# Mutating a minibinder against a DUF4625 domain-containing protein

The starting design was a 63-residue minibinder that laid three β-strands against a DUF4625 domain-containing protein from Ignavibacteriota.

Target sequence: MKKLILIFITLTFFSCTKKQEKLELFSEEAFAFYLEESWELNASARVKGFTQVEDDDDNYNAKLSYTINLITPAADTLSDVDYGLMDETREEEMMDLPLETQIEIDSSFAVGKYKIVFIVDDNLSQRTVTAEKEFELTKE

Starting binder: GYTFKTQIDERQEGDILLYIVNVLAEDEQGRRQFFMFEFPQADYTADQAIEEAVRLVQERLAQ

Computed backbone of the complex, before any changes:
Amino acid sequence: MKKLILIFITLTFFSCTKKQEKLELFSEEAFAFYLEESWELNASARVKGFTQVEDDDDNYNAKLSYTINLITPAADTLSDVDYGLMDETREEEMMDLPLETQIEIDSSFAVGKYKIVFIVDDNLSQRTVTAEKEFELTKE
Amino acid sequence: GYTFKTQIDERQEGDILLYIVNVLAEDEQGRRQFFMFEFPQADYTADQAIEEAVRLVQERLAQ
């Protein structure tokens, strides 16, 4: 009876420890510097919980793509202002990956509060995560 | 030399409050470099975080 209880506890614990990680964006930052003829938007986030596959050379491979949208103070969406692929190969599992983007915004855009929208696709698991960060365009 | 512009944000990570400082460094040719630093608010005021961020950039750019 005591041995059966120990086996039950062990199996339950093992079953609870192996689950697909949640795909998440975190540590979002967005800064817009006024440069007189434009703003330069410098933005970043980190991605975790993406699928990684071990290949024949004992390397871990991740495949992600990102899209960046902007939302204006008038609630208009500027789609696909930046995009790219992230193929990463490492000899050890990756805990997270940085997403960095730099976007030039023309000086004709209205001052005010904007949002940057990070959209990340995990191409190995067909999952998508989205996050927003507010930033402001000012001329000072 | 270089000119510097800075911006600061705040972010909470668990029980830790952070200042996030972004620094734009521009050289005489107009080439731009961006740097980002985190400082615990327990150890830094906003002004101290900005000052330290610029100092670290100057150190890195000097090699």

The binder covered a site built mostly of strands and centered on the target's aromatic Phe31 and Phe33, with the charged Glu29, Glu40 and Lys133 nearby. All structures and binding effects described here were computed, not measured. Each round tested a mutation on the best design so far, called the baseline.

## Round 1: Q7L

Gln7, on the binder's first strand, lay against the target's Phe31 and Phe33 and hydrogen-bonded to the backbone of its Ala32. Q7L was predicted to weaken affinity greatly and was dropped. The mutant could not be placed reliably on the target. Leucine's side chain cannot form that hydrogen bond, which may have mattered in this version of the interface.

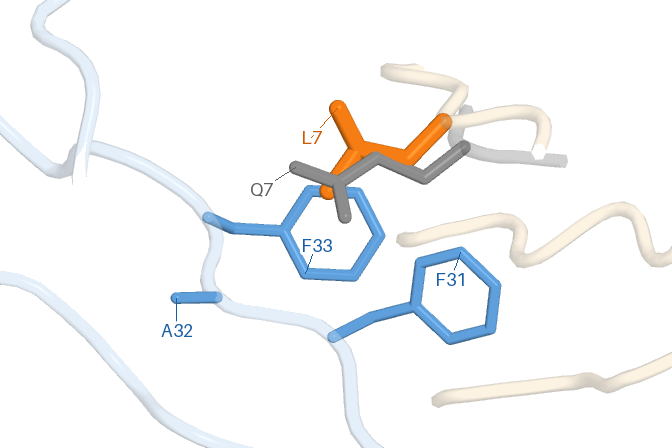
Q7L with target Phe31, Ala32 and Phe33, showing the old side chain in gray, the new one in orange and target residues in blue. The close-ups each come from a single predicted structure, whose polar contacts are dashed; some don't hold up in repeat predictions, and the text doesn't count them.

## Round 2: E13D

Glu13, on the same binder strand, only grazed the target's Ser27. E13D was likely a wash and was not kept. Aspartate made the same faint contact, suggesting that side-chain length mattered little here.

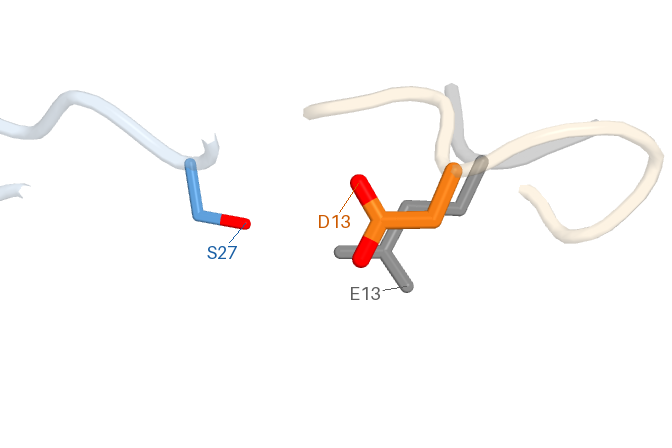
E13D beside target Ser27.

## Round 3: M36L

Met36, on the binder's third strand, rested on the target's Glu29 and Phe31. Against the baseline, M36L was predicted to give a better binder, and it was carried forward. Leucine kept the contact with Phe31. Being less flexible than methionine, it may have covered the ring at a lower cost in lost motion.

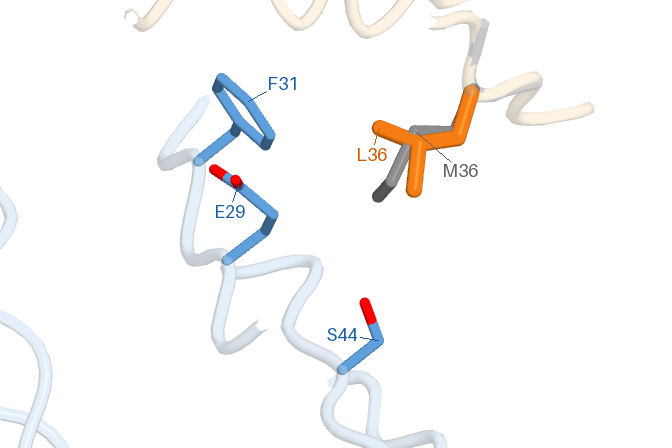
M36L with target Glu29, Phe31 and Ser44.

## Round 4: D9A

Asp9, on the binder's first strand, touched the target's Phe31 and formed a salt bridge with its Lys133, while sitting near its like-charged Glu29. Relative to the baseline, D9A made a far poorer predicted binder and was discarded. No dependable bound arrangement emerged. Losing the salt bridge probably outweighed any relief from repulsion.

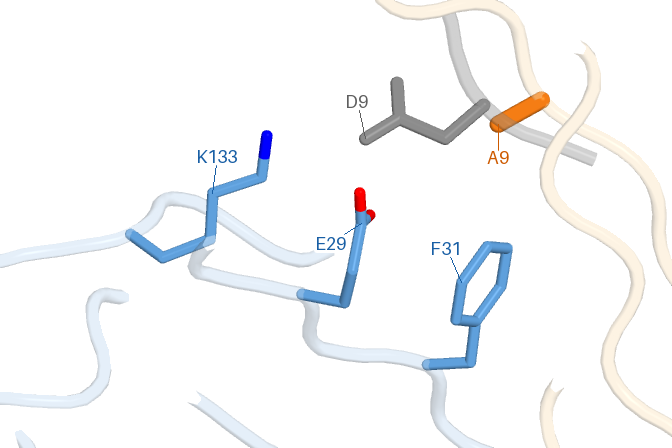
D9A with target Glu29, Phe31 and Lys133.

## Round 5: Q7F

Q7F put an aromatic ring in place of the binder's Gln7, which contacted the target's Phe31, Ala32 and Phe33. It lowered predicted affinity, so the baseline stood. The binder adopted a different pose, with the new ring merely brushing the target's Ser79. Phenylalanine may have been too bulky for the original arrangement.

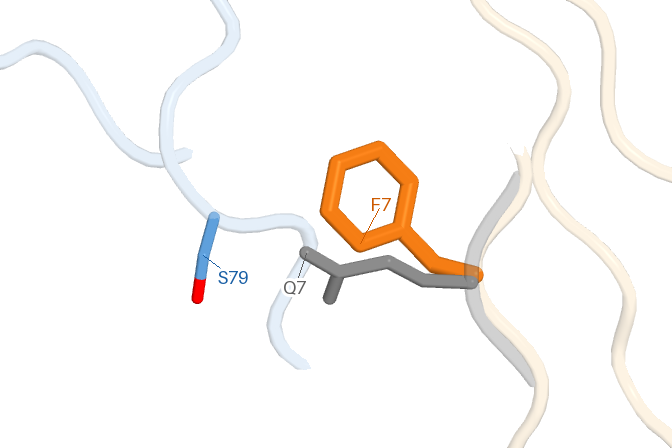
Q7F near target Ser79, with the old binder laid onto the new pose.

## Round 6: L36I

L36I exchanged the binder's Leu36, which leaned on the target's Phe31, for its isomer. It weakened computed affinity, and leucine stayed. Isoleucine lost the Phe31 contact and only skimmed the target's Asn42 and Ser44. Its branch lies closer to the backbone, which probably directed its bulk away from the ring.

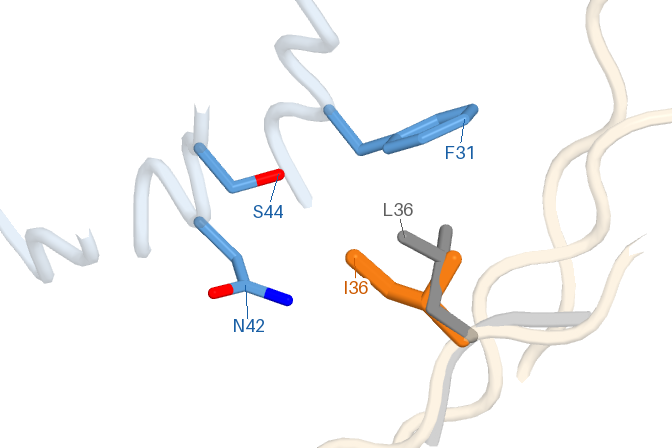
L36I with target Phe31, Asn42 and Ser44.

## Round 7: N22F

Asn22, on the binder's second strand, met the target's Phe31 and Phe33 and hydrogen-bonded to its Asn42. N22F was likely a major setback and was rejected. The modelling found no convincing complex. A large ring in the middle of the interface plausibly held the two surfaces apart.

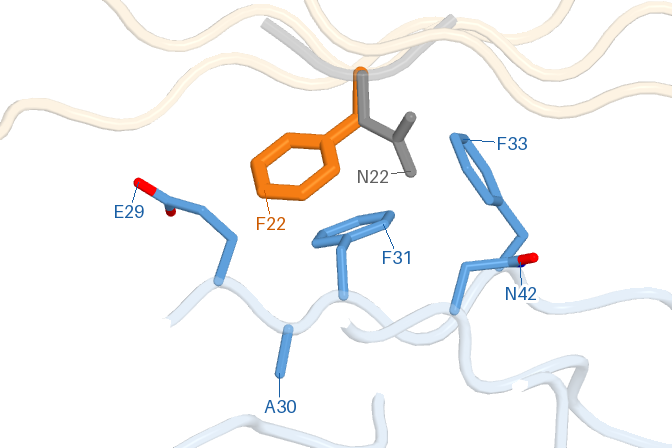
N22F with target Glu29, Ala30, Phe31, Phe33 and Asn42.

## Round 8: N22G

N22G removed the binder's Asn22 side chain, which touched the target's Phe31, Phe33 and Asn42. Against the baseline, it was predicted to give a far better binder, and it joined M36L.

Glycine had only slight contact with the two rings, but its neighbors changed partners. The binder's Phe34 gained the target's Phe31 while leaving its Glu40 and Gln102. The binder's Lys5 reached the target's Leu35 and lost a hydrogen bond to the backbone of its Tyr34. Together with N22F, this suggested that space at position 22 let the surrounding side chains settle onto the target, a benefit that apparently exceeded glycine's usual cost in a strand.

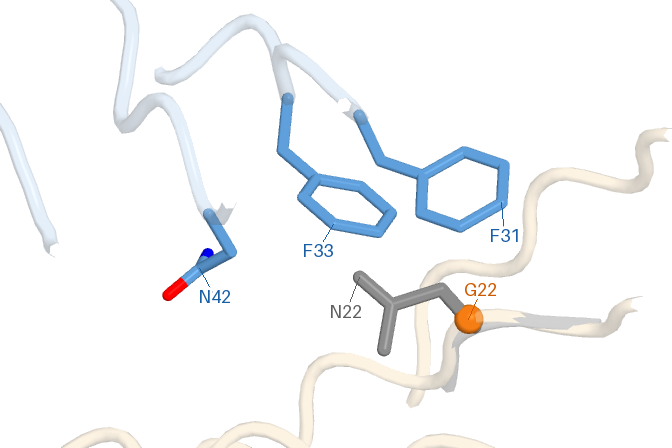
N22G with target Phe31, Phe33 and Asn42.

## Round 9: V23L

The binder's Val23, on the second strand, scarcely reached the target's Phe33. Relative to the baseline, V23L made an equivalent predicted binder and was not retained. Leucine's contact was just as marginal. Side chains alternate faces along a strand, so this one probably pointed away from the interface.

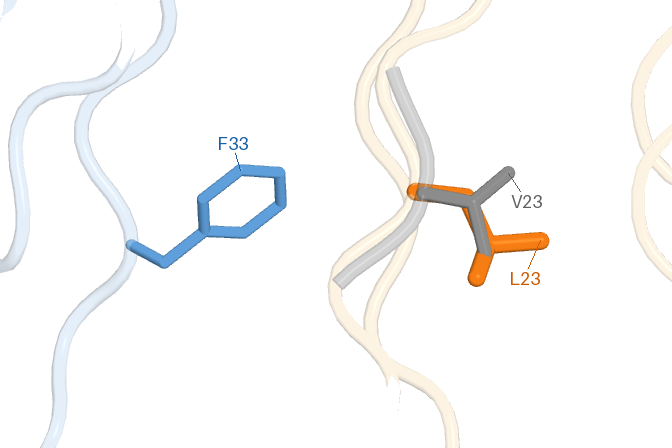
V23L beside target Phe33.

## Round 10: K5M

Lys5, on the binder's first strand, lay across the target's Phe33 and Leu35. K5M kept predicted affinity near the baseline, and lysine remained. Methionine held Phe33 but lost Leu35, while the binder's Leu24 gained contact with the target's Glu40. These changes may have offset each other, and the positive charge seemed dispensable.

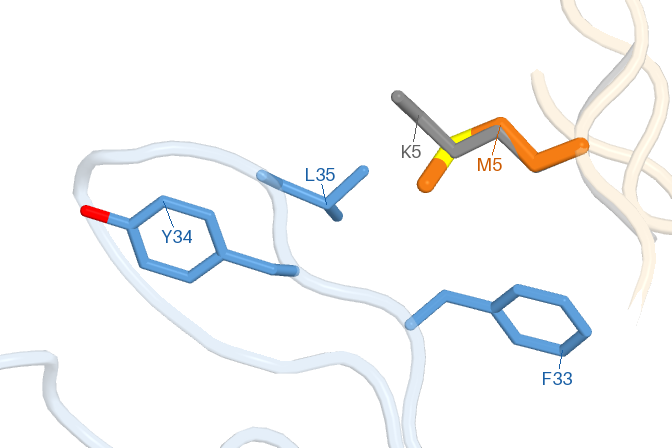
K5M with target Phe33, Tyr34 and Leu35.

## Round 11: D9E

D9E lengthened the binder's Asp9, which paired with the target's Lys133 beside its Phe31 and Glu29. The mutation weakened modelled affinity and was dropped. Glutamate kept the same contacts, including the salt bridge, so these did not explain the loss. The longer, more flexible chain may have fitted less comfortably.

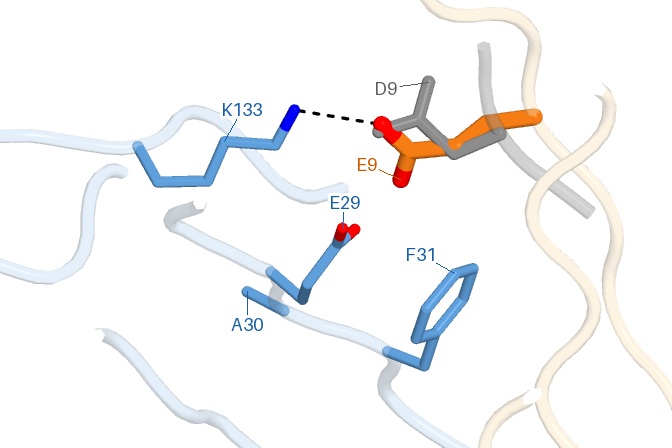
D9E with target Glu29, Ala30, Phe31 and Lys133.

## Round 12: I8Q

Ile8, on the binder's first strand, made only glancing contact with the target's Phe31. I8Q was likely neutral and was left out. Glutamine was equally peripheral, which may explain why a switch from nonpolar to polar had so little effect.

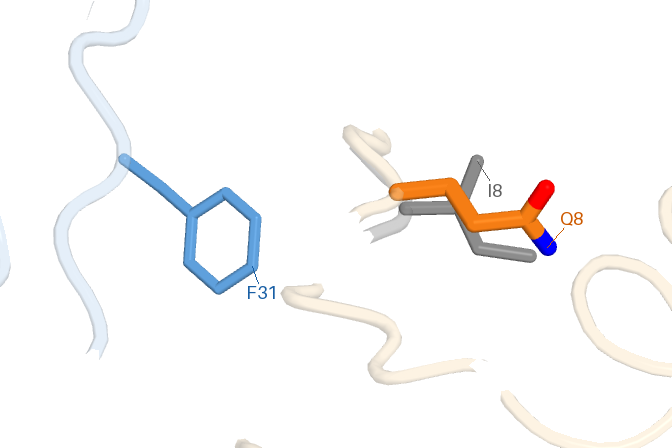
I8Q beside target Phe31.

## Round 13: F35H

Phe35, on the binder's third strand, had no consistent contact with the target. Against the baseline, F35H was predicted to leave binding about unchanged, and it was not adopted. Histidine found no steady partner either, as expected of a position outside the binding face.

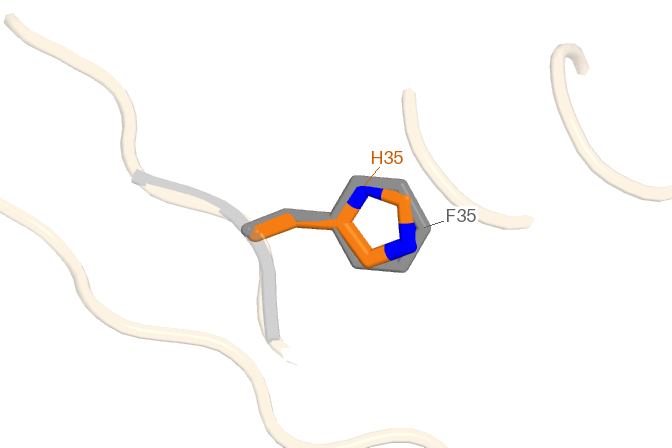
F35H, with no target residue close enough to be drawn.

## Round 14: F34L

The binder's neighboring Phe34 pressed against the target's Phe31, Phe33 and Asn42. Relative to the baseline, F34L made a far poorer predicted binder, so phenylalanine stayed. Leucine kept Phe33 and Asn42 but lost Phe31, the contact gained with N22G. The broad aromatic ring was probably needed to span both target phenylalanines.

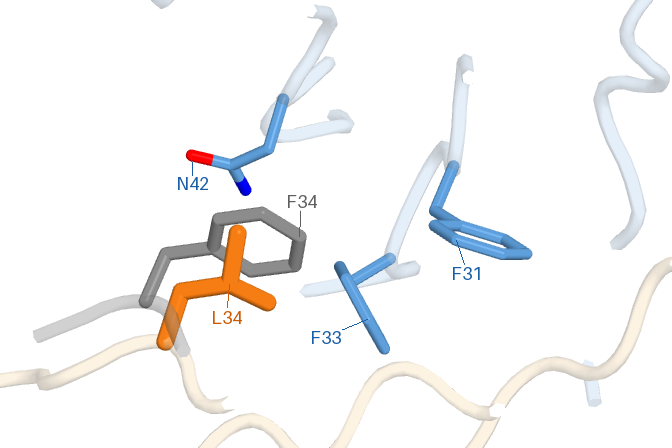
F34L with target Phe31, Phe33 and Asn42.

## Round 15: D9Q

D9Q put a neutral amide in place of the binder's Asp9, the salt-bridge partner of the target's Lys133. It lowered predicted affinity far below the baseline and was discarded. Glutamine still touched the target's Phe31 and hydrogen-bonded to the backbone of its Ala30, but the salt bridge was gone. Both neutral replacements had caused large losses and glutamate a more moderate one, suggesting that the negative charge mattered most.

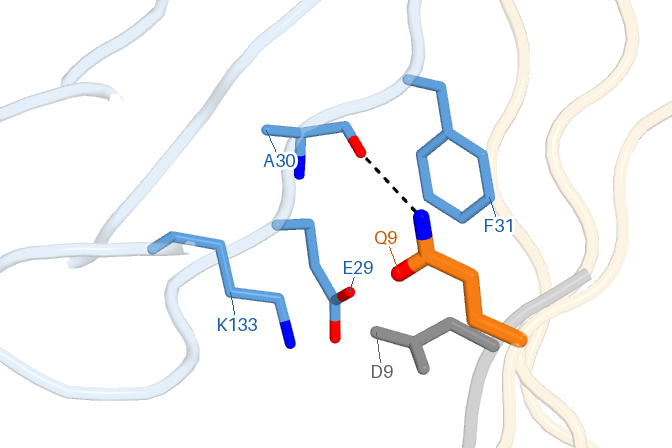
D9Q with target Glu29, Ala30, Phe31 and Lys133.

## Round 16: Q7V

The binder's Gln7 still lay on the target's Phe31 and Phe33 and bonded to its Ala32 backbone. Q7V was predicted to weaken affinity sharply and was rejected. Valine touched both rings but not Ala32. It was probably too short to make up for the lost hydrogen bond with new packing.

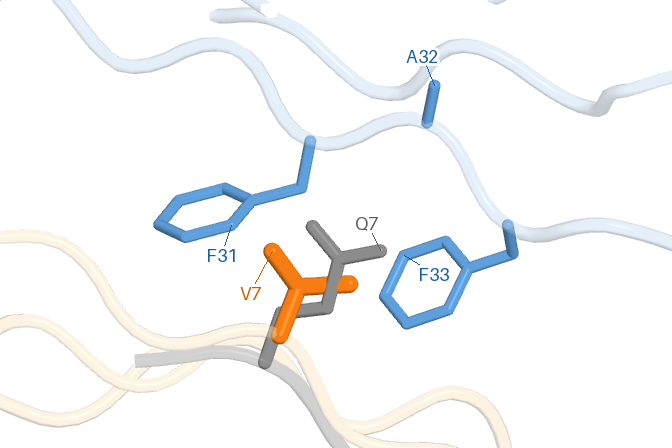
Q7V with target Phe31, Ala32 and Phe33.

## Round 17: Q7L

Q7L again replaced the binder's Gln7, with its contacts to the target's Phe31, Ala32 and Phe33, now in a baseline carrying M36L and N22G. This time it was likely an improvement, and it was kept. Leucine nestled against all three residues, apparently reaching far enough to replace the hydrogen bond with nonpolar contact.

The same mutation had fared very badly in round 1, so its effect depended on its surroundings. Room left by Gly22 was a plausible cause, but M36L had also been added, and no variant separated their influence on Leu7.

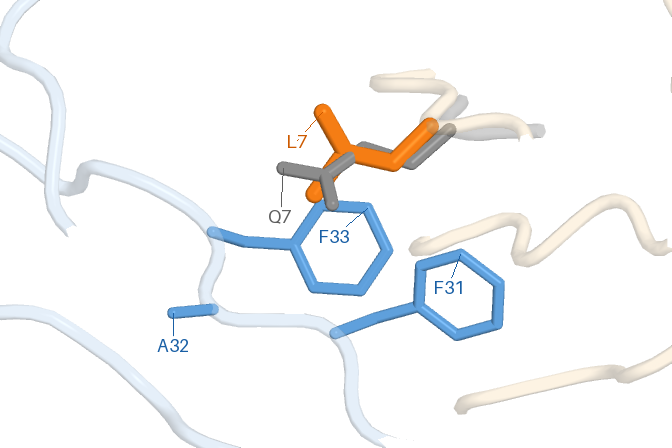
Q7L with target Phe31, Ala32 and Phe33.

## The design with Q7L, N22G and M36L

The best design carried these three mutations. It was predicted to bind far better than the start, and its interface was modelled with confidence.

Final binder: GYTFKTLIDERQEGDILLYIVGVLAEDEQGRRQFFLFEFPQADYTADQAIEEAVRLVQERLAQ

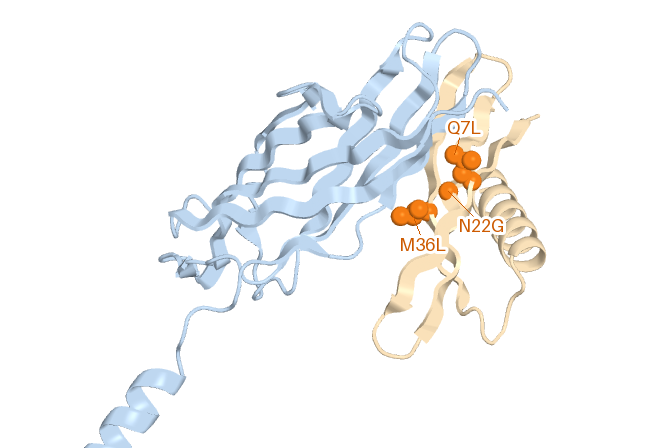
The final complex, with the target in pale blue, the binder in pale orange and the side chains that differ from the start as orange spheres.

## What the target wants from a binder

The predictions favored a close nonpolar fit around the target's Phe31 and Phe33. On the binder, this meant an aromatic ring at 34, leucine at 36, glycine at 22 and, with those in place, leucine at 7. The binder's Ile20 and Leu24 added to this surface but were never varied, and position 5 accepted either lysine or methionine.

Beside that patch, the predictions favored a short acidic side chain, Asp9, facing the target's Lys133. The binder's Arg11 and Arg32 formed salt bridges with the target's Glu29 and Glu40, respectively, though their importance went untested. Mutations at binder positions 8, 13, 23 and 35 made little difference.

The choices to avoid, according to the predictions, were a bulky ring at 22, a neutral or longer side chain at 9, leucine at 34, and β-branched residues at 7 or 36. Phenylalanine at 7 was also disfavored, although it was tested only while Asn22 was present.